# A nanobody against a cyanobacterial plasmid stabilization protein

The only tryptophan in this plasmid stabilization system protein from Cyanophyceae sits in a loop at the binding site, which also takes in strands rich in valine and leucine. The binder was a 122-residue nanobody. Every statement about binding here rests on a computed assessment of a modelled structure, and nothing was measured.

Target: MEVQFSKRAVRFLKKQDAKTADRIRQKILQLQSMLEVEGVIPFNELDIKKLKGQWDGYFRLRIGQIRVIFTVVAGEIEVLLIYDIDVRGSVYE

Starting nanobody: QVQLQESGGGLVQAGGSLRLSCAASGRTLRVLAMGWFRQAPGKEREFVAAVIVDVDIKYNADSVKGRFTISRDNAKNTVSLQMNSLKPEDTAVYYCAAFRPSRGASAGFYYWGQGTQVTVSS

The predicted pose of the binder on its target:
Amino acid sequence: MEVQFSKRAVRFLKKQDAKTADRIRQKILQLQSMLEVEGVIPFNELDIKKLKGQWDGYFRLRIGQIRVIFTVVAGEIEVLLIYDIDVRGSVYE
Amino acid sequence: QVQLQESGGGLVQAGGSLRLSCAASGRTLRVLAMGWFRQAPGKEREFVAAVIVDVDIKYNADSVKGRFTISRDNAKNTVSLQMNSLKPEDTAVYYCAAFRPSRGASAGFYYWGQGTQVTVSS
């Protein structure tokens, strides 16, 4: 499974200090690994919420005050897409 | 439900070019990815190229890298496949496909067009 970051997600990571950026990357790697092993979203192991409305099919992973918006493309082009990363209190809440 | 309409197929000489187009219509629900697959006689359907619509991230099969280019137009639910340096082995029915994410934790669904024939003569 390939992990892809949006330009917004990359910009957010570049603005963080190294410790915070590493913590985010490690959680995303954990998510990727569990998706590869389990084939399902690991709601029980990670702080993940299913989004609704215009974001139907997207999920939010929380890492402290940081929020990762992601989705999965499966089948022919298996990808974990990191759509956005931001601080709690954004429009996605 | 999403409906897909392909156009631009036909007969072309080896080394030539074609441009396929695919328009998605129907319900206004978000399509996450659009792409192209092909099926040659006696072979399984194979992936050609795709784009993740909202973030414009593109993929190409190794067999077409450097020769085929997928792109979106301004409508966001329309994609094109520019096919250059065509070879007889590119002869196939080309299918437009759209991927929509599932509402659950599982994989989403692919929607398929009817296909358009591409024939490359030597």

Numbering is sequential along each chain rather than by an antibody scheme. All swaps were in the nanobody, and each mutant was built on the best design up to that point, the current lead.

## The strands and the 74–77 loop

The first mutant combined A33L in CDR1, I57N in CDR2 and F99Y in CDR3. A33 had no lasting contact, I57 lay against target Q4, and F99 against target V73. The calculation strongly favored it, and it became the current lead. L33 reached target I77, Y99 stayed on V73, and N57 hydrogen-bonded to Q4 and the backbone of F5. Framework R45 also gained a salt bridge to target E76. An amide plausibly suits a polar strand edge better than isoleucine, though the swaps were not tested separately.

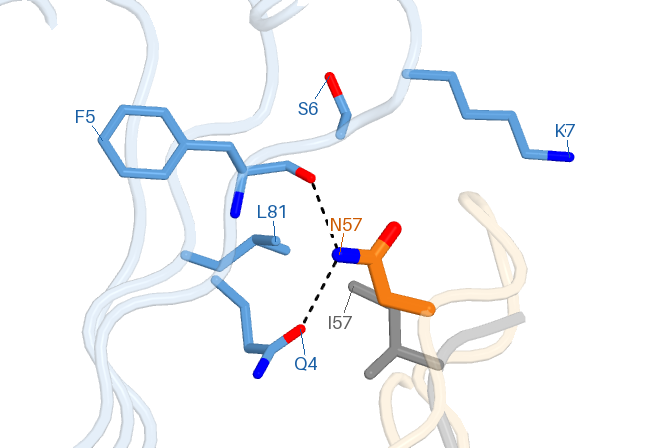
I57N beside target Q4, F5 and L81, with the old side chain gray, the new one orange and target residues blue. The close-ups each come from a single predicted structure, whose polar contacts are dashed; a bond that most other predictions lack is treated as absent in the text.

Next came Y99H, R103L and Y110F, all in CDR3. Y99 had rested on target V73, and R103 had formed a salt bridge with target D56. Y110 had lain along the target's 74–77 loop, hydrogen-bonding to the backbone of A74, E76 and I77. Predicted affinity decreased sharply, and no reliable pose emerged. Removing the Y110 hydroxyl and the R103 charge may both have mattered.

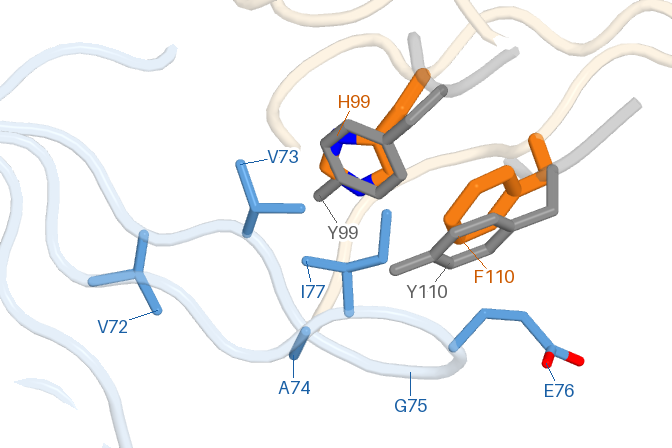
Y110F and Y99H beside target residues V72 to I77.

L32A, Y59L and S102V changed one residue in each CDR. Y59 had covered target E2, Q4 and V79, while L32 only grazed Y58, T71, V73 and L81, and S102 grazed G57. This mutant was heavily disfavored by the calculation. L59 kept only Q4, L33 left target I77, and Y110 lost its bond to the E76 backbone. Thinner hydrophobic packing was a possible cause.

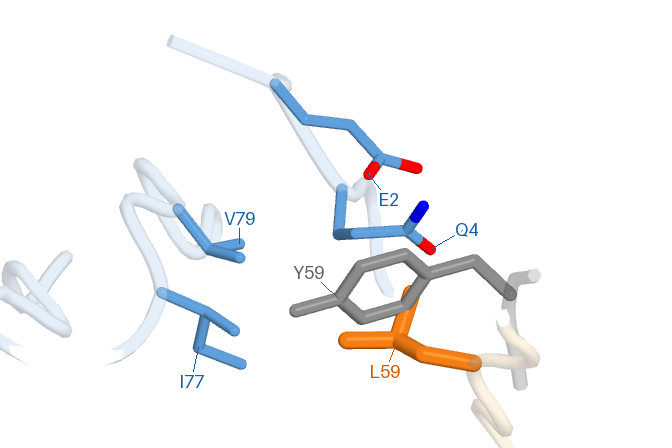
Y59L with target E2, Q4, I77 and V79.

L33S, N57M and Y110P replaced the residues touching target I77, the Q4–F5 edge and the 74–77 loop. The swaps were predicted to destabilize the complex greatly, and the nanobody could not be placed with confidence. Methionine and proline cannot supply the old side-chain hydrogen bonds, and serine offers little to a hydrophobic partner.

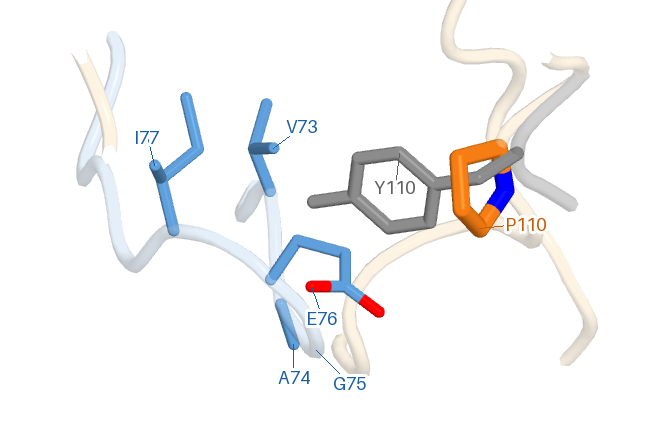
Y110P laid onto the lead's pose, beside target V73 to I77.

Another mutant paired Y110Q, at the same loop, with D54F and A105Q. D54 had only brushed target Y58 and Y83, and A105 had brushed K50. Predicted affinity fell steeply, with no trustworthy pose. Glutamine can hydrogen-bond, but it may have lacked the ring needed to lie along the loop.

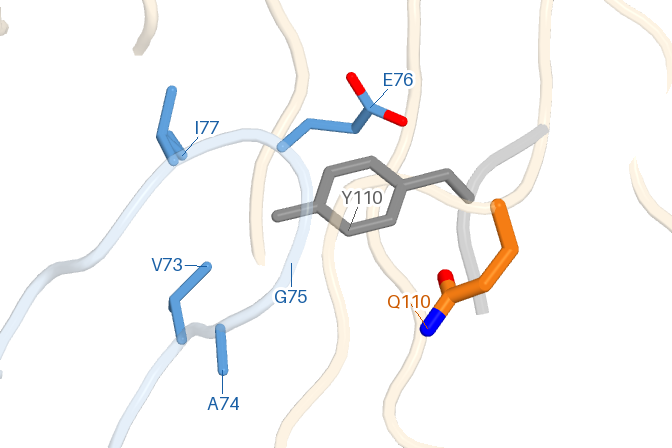
Y110Q superimposed on the lead's pose, near target A74 to I77.

## The face around target V79 and L81

R30N in CDR1 was combined with I52F and D54Y in CDR2. R30 had bonded to the backbone of target D56, I52 had touched Q4 and L81, and D54 was still only near Y58 and Y83. These swaps were predicted to stabilize the complex, and the mutant took over as the current lead. F52 spread across target V73, V79 and L81, and the nanobody's D56 gained a salt bridge to target K7. N30 held no persistent contact and Y54 made only slight ones, so the larger ring on the hydrophobic face was the likeliest contributor.

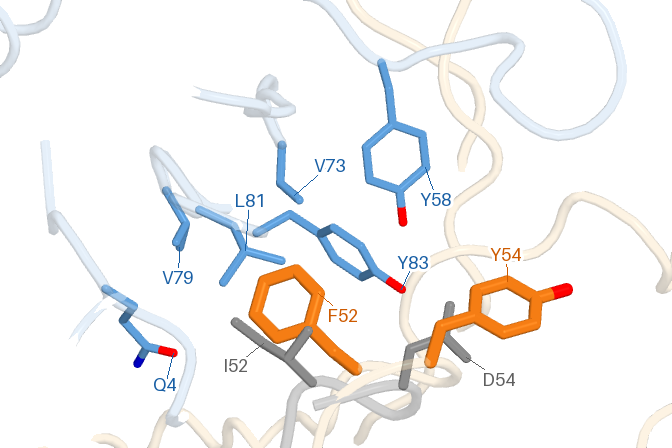
I52F and D54Y with target Y58, V73, V79, L81 and Y83.

Y59R, Y99N and Y110H then exchanged three tyrosines. Y59 had contacted target E2, I77 and V79. Y99 had lain on V73 and bonded to the V72 and A74 backbone, while Y110 held the 74–77 loop. The calculation strongly disfavored the mutant and gave no dependable pose. The more polar replacements probably covered the nonpolar surface less well.

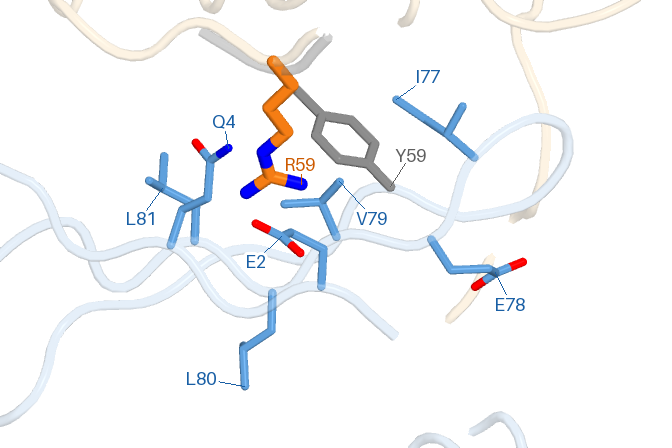
Y59R placed on the lead's pose, near target E2, I77 and V79.

Y59R appeared again with R103S and Y110K. Y59 and Y110 started from the same contacts, and R103 by now only skimmed target K50 and D56. A large decrease in predicted affinity followed, and the pose was unresolved. The new positive charges had acidic target residues nearby, E2 and E76, but these apparently did not make up for the lost rings.

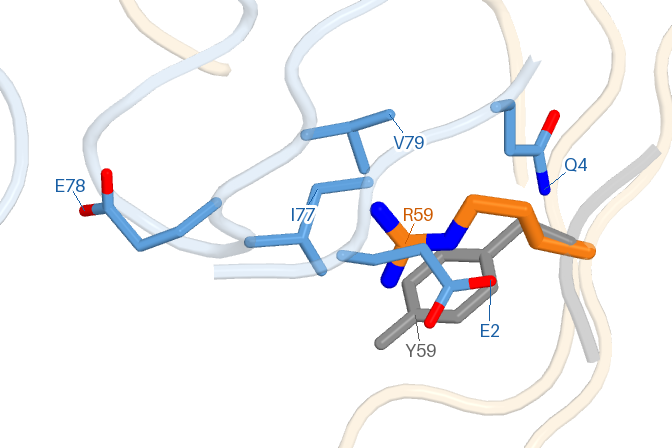
Y59R overlaid on the lead's pose, with target E2, Q4, E78 and V79.

## CDR3 and the CDR2 rim

Within CDR3, P101V, A107S and Y110N altered residues lying on target G57, A74 and the 74–77 loop, respectively. The complex was predicted to be far less stable, and no convincing pose was found. Asparagine was probably too short to stand in for tyrosine, and losing the proline may have loosened CDR3.

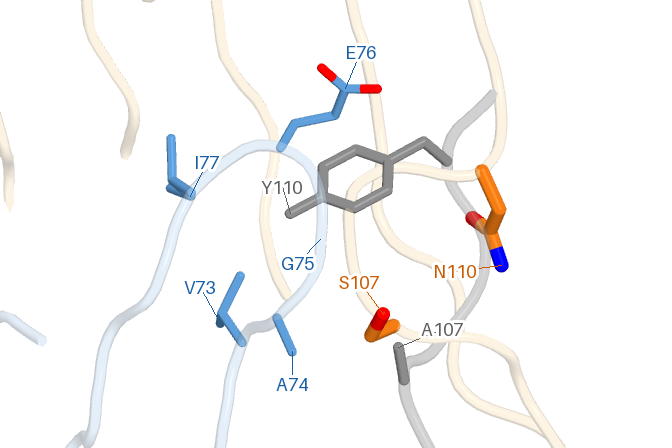
Y110N and A107S laid onto the lead's pose, beside target V73 to I77.

V55G and Y59V in CDR2 came with F109E in CDR3. V55 had sat on target L81 and Y83, Y59 on E2, I77 and V79, and F109 had no regular partner. Predicted affinity increased, making this the current lead. G55 and V59 made only glancing contacts, and E109 none that lasted. Elsewhere, L32 moved from target T71 to G57 and Y58, and L33 met V73. The contacts did not clearly explain the gain, though smaller CDR2 side chains may have let the nanobody settle differently.

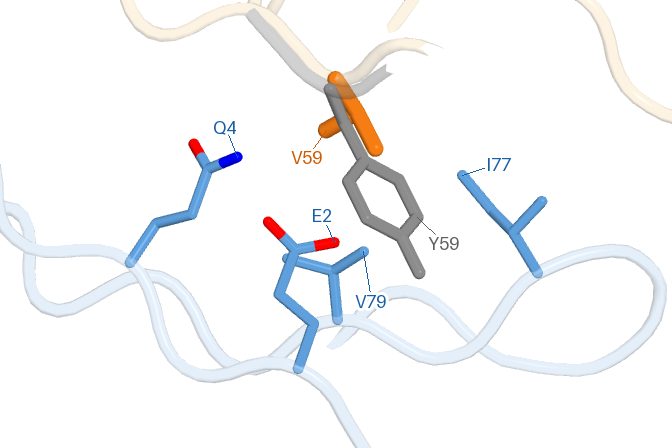
Y59V with target E2, Q4, I77 and V79.

## The tryptophan loop and target V73

The following mutant carried N30R, V59T and Y99S. N30 now rested on target D56, V59 grazed E2, Q4 and V79, and Y99 lay on V73 while bonding to the A74 backbone. It was disfavored by a wide margin in the calculation, with no reliable pose. Earlier leads had tolerated R30, and threonine resembles valine in shape, so suspicion fell mainly on the lost ring at 99.

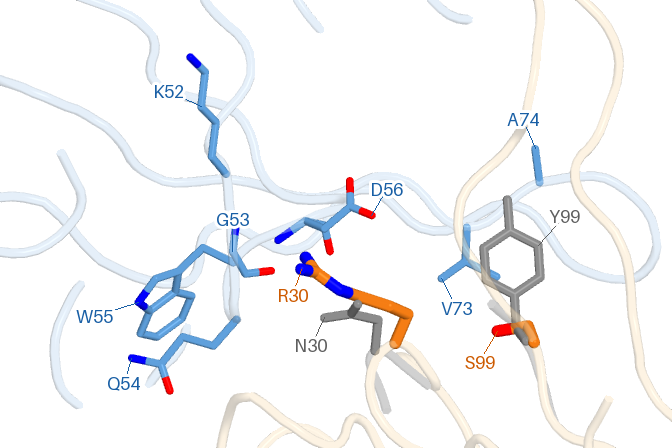
N30R and Y99S superimposed on the lead's pose, near target Q54 to D56, V73 and A74.

L33I, D56F and Y110D changed the residues touching target V73, K7 and the 74–77 loop. Predicted affinity dropped greatly, and the pose was uncertain. Phenylalanine could not keep the salt bridge to K7, and aspartate at 110 may have been repelled by target E76.

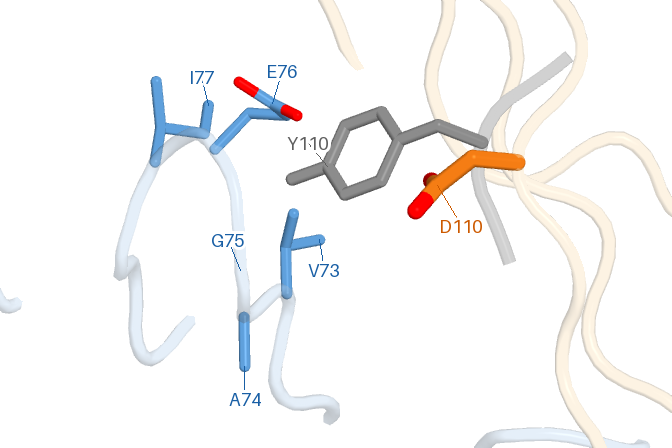
Y110D overlaid on the lead's pose, beside target A74 to I77.

L32R, Y99F and Y110G followed. L32 had leaned on target G57 and Y58, Y99 on V73 and A74, and Y110 on the adjoining loop. The set was predicted to be strongly destabilizing and yielded no credible pose. The starting design had bound in the model with F99, so the missing side chain at 110 or the charge at 32 seemed likelier causes.

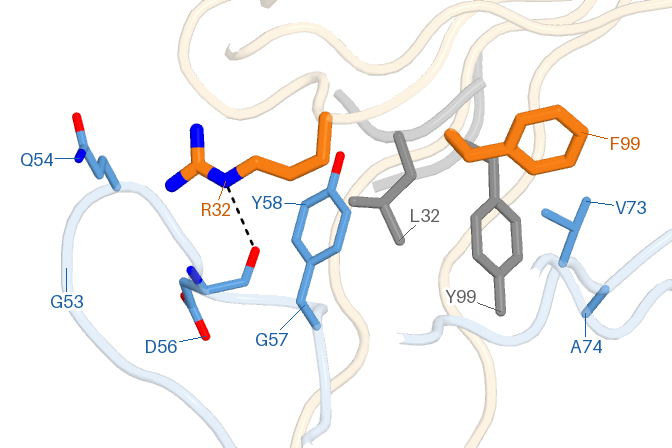
L32R and Y99F with target G57, Y58, V73 and A74.

L33A and F52I restored two starting residues, alongside Y110L. L33 had touched target V73, F52 had spanned T71, V73, V79 and L81, and Y110 still held its loop. The calculation went heavily against this mutant and could not settle on a pose. Smaller side chains probably left the hydrophobic face underfilled, and leucine could not bond to the loop backbone.

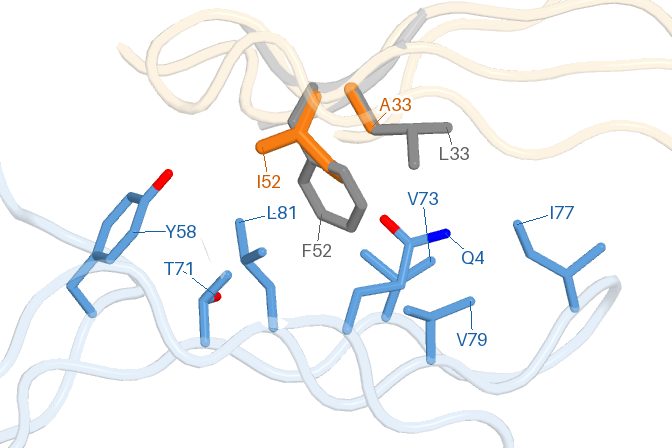
F52I and L33A laid onto the lead's pose, with target T71, V73, I77, V79 and L81.

Y54V, V59L and Y110T were tried together. In the current lead, the nanobody's Y54 lay against target W55, Y58 and Y83 and bonded to the backbone of target Q54. V59 was a marginal contact near E2, Q4 and V79, and Y110 followed the 74–77 loop. Predicted affinity was much lower. V54 kept only Y83, L59 touched Q4, and T110 touched only E76, without the backbone bonds. Both short replacements for tyrosine seemed unable to span their sites.

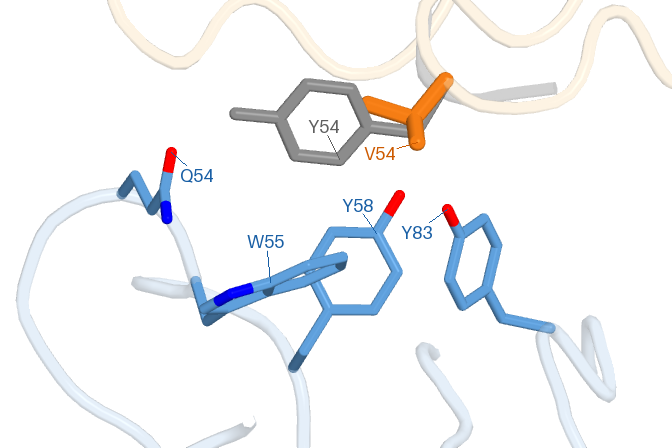
Y54V with target Q54, W55, Y58 and Y83.

L33F, Y54N and V59M replaced the residues at target V73, the aromatic cluster around W55 and the rim near V79. They were predicted to destabilize the complex severely, leaving no well-defined pose. Asparagine likely gave up the aromatic packing, while phenylalanine may have crowded V73.

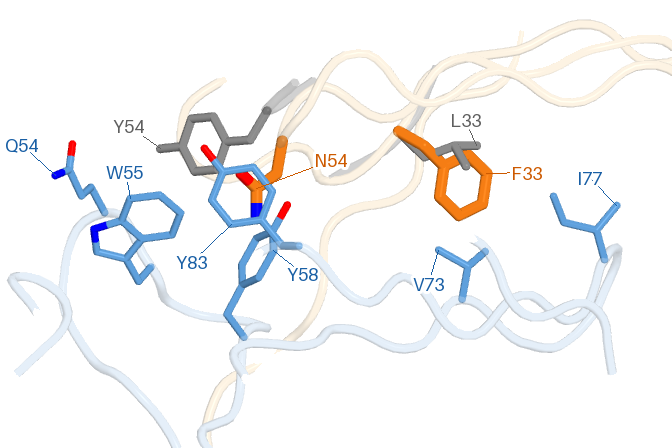
Y54N and L33F placed on the lead's pose, near target W55, Y58, V73 and Y83.

## The whole interface

The best design was the lead formed by V55G, Y59V and F109E, which also inherited A33L, I57N, F99Y, R30N, I52F and D54Y. The calculation favored it far above the start and modelled its interface with confidence.

Final nanobody: QVQLQESGGGLVQAGGSLRLSCAASGRTLNVLLMGWFRQAPGKEREFVAAVFVYGDNKVNADSVKGRFTISRDNAKNTVSLQMNSLKPEDTAVYYCAAYRPSRGASAGEYYWGQGTQVTVSS

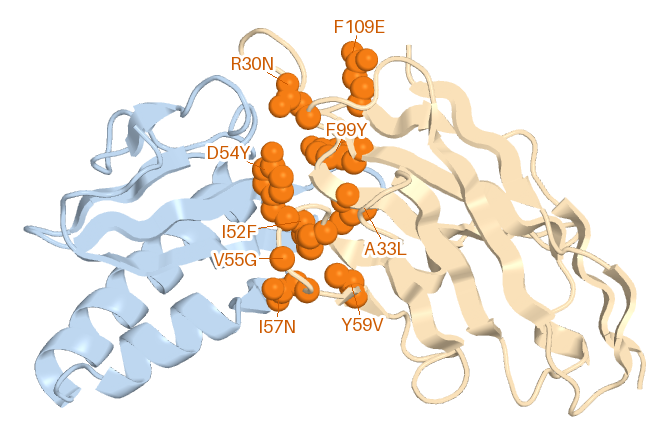
The final complex, with the target pale blue, the nanobody pale orange and side chains that differ from the start as orange spheres.

Because swaps always came in groups, the preferences at single positions are inferences. The predictions favored a hydrophobic center, with nanobody F52 over target T71, V73, V79 and L81, and L33 and Y99 against V73. Tyrosines flanked it, Y110 bonding to the backbone of the 74–77 loop and Y54 lying against target W55, Y58 and Y83. At the polar edges, the favored design had an amide at 57 for target Q4 and F5, an acid at 56 for K7, and framework R45 for E76. Framework F37, F47 and W112 supported the contact with target E76 and I77, and small residues sufficed at 55 and 59.

The predictions argued most consistently against replacing Y110, since every mutant that did so, even with phenylalanine, was strongly disfavored. They also cautioned against giving up the rings at 52, 54 and 99 or the leucines at 32 and 33.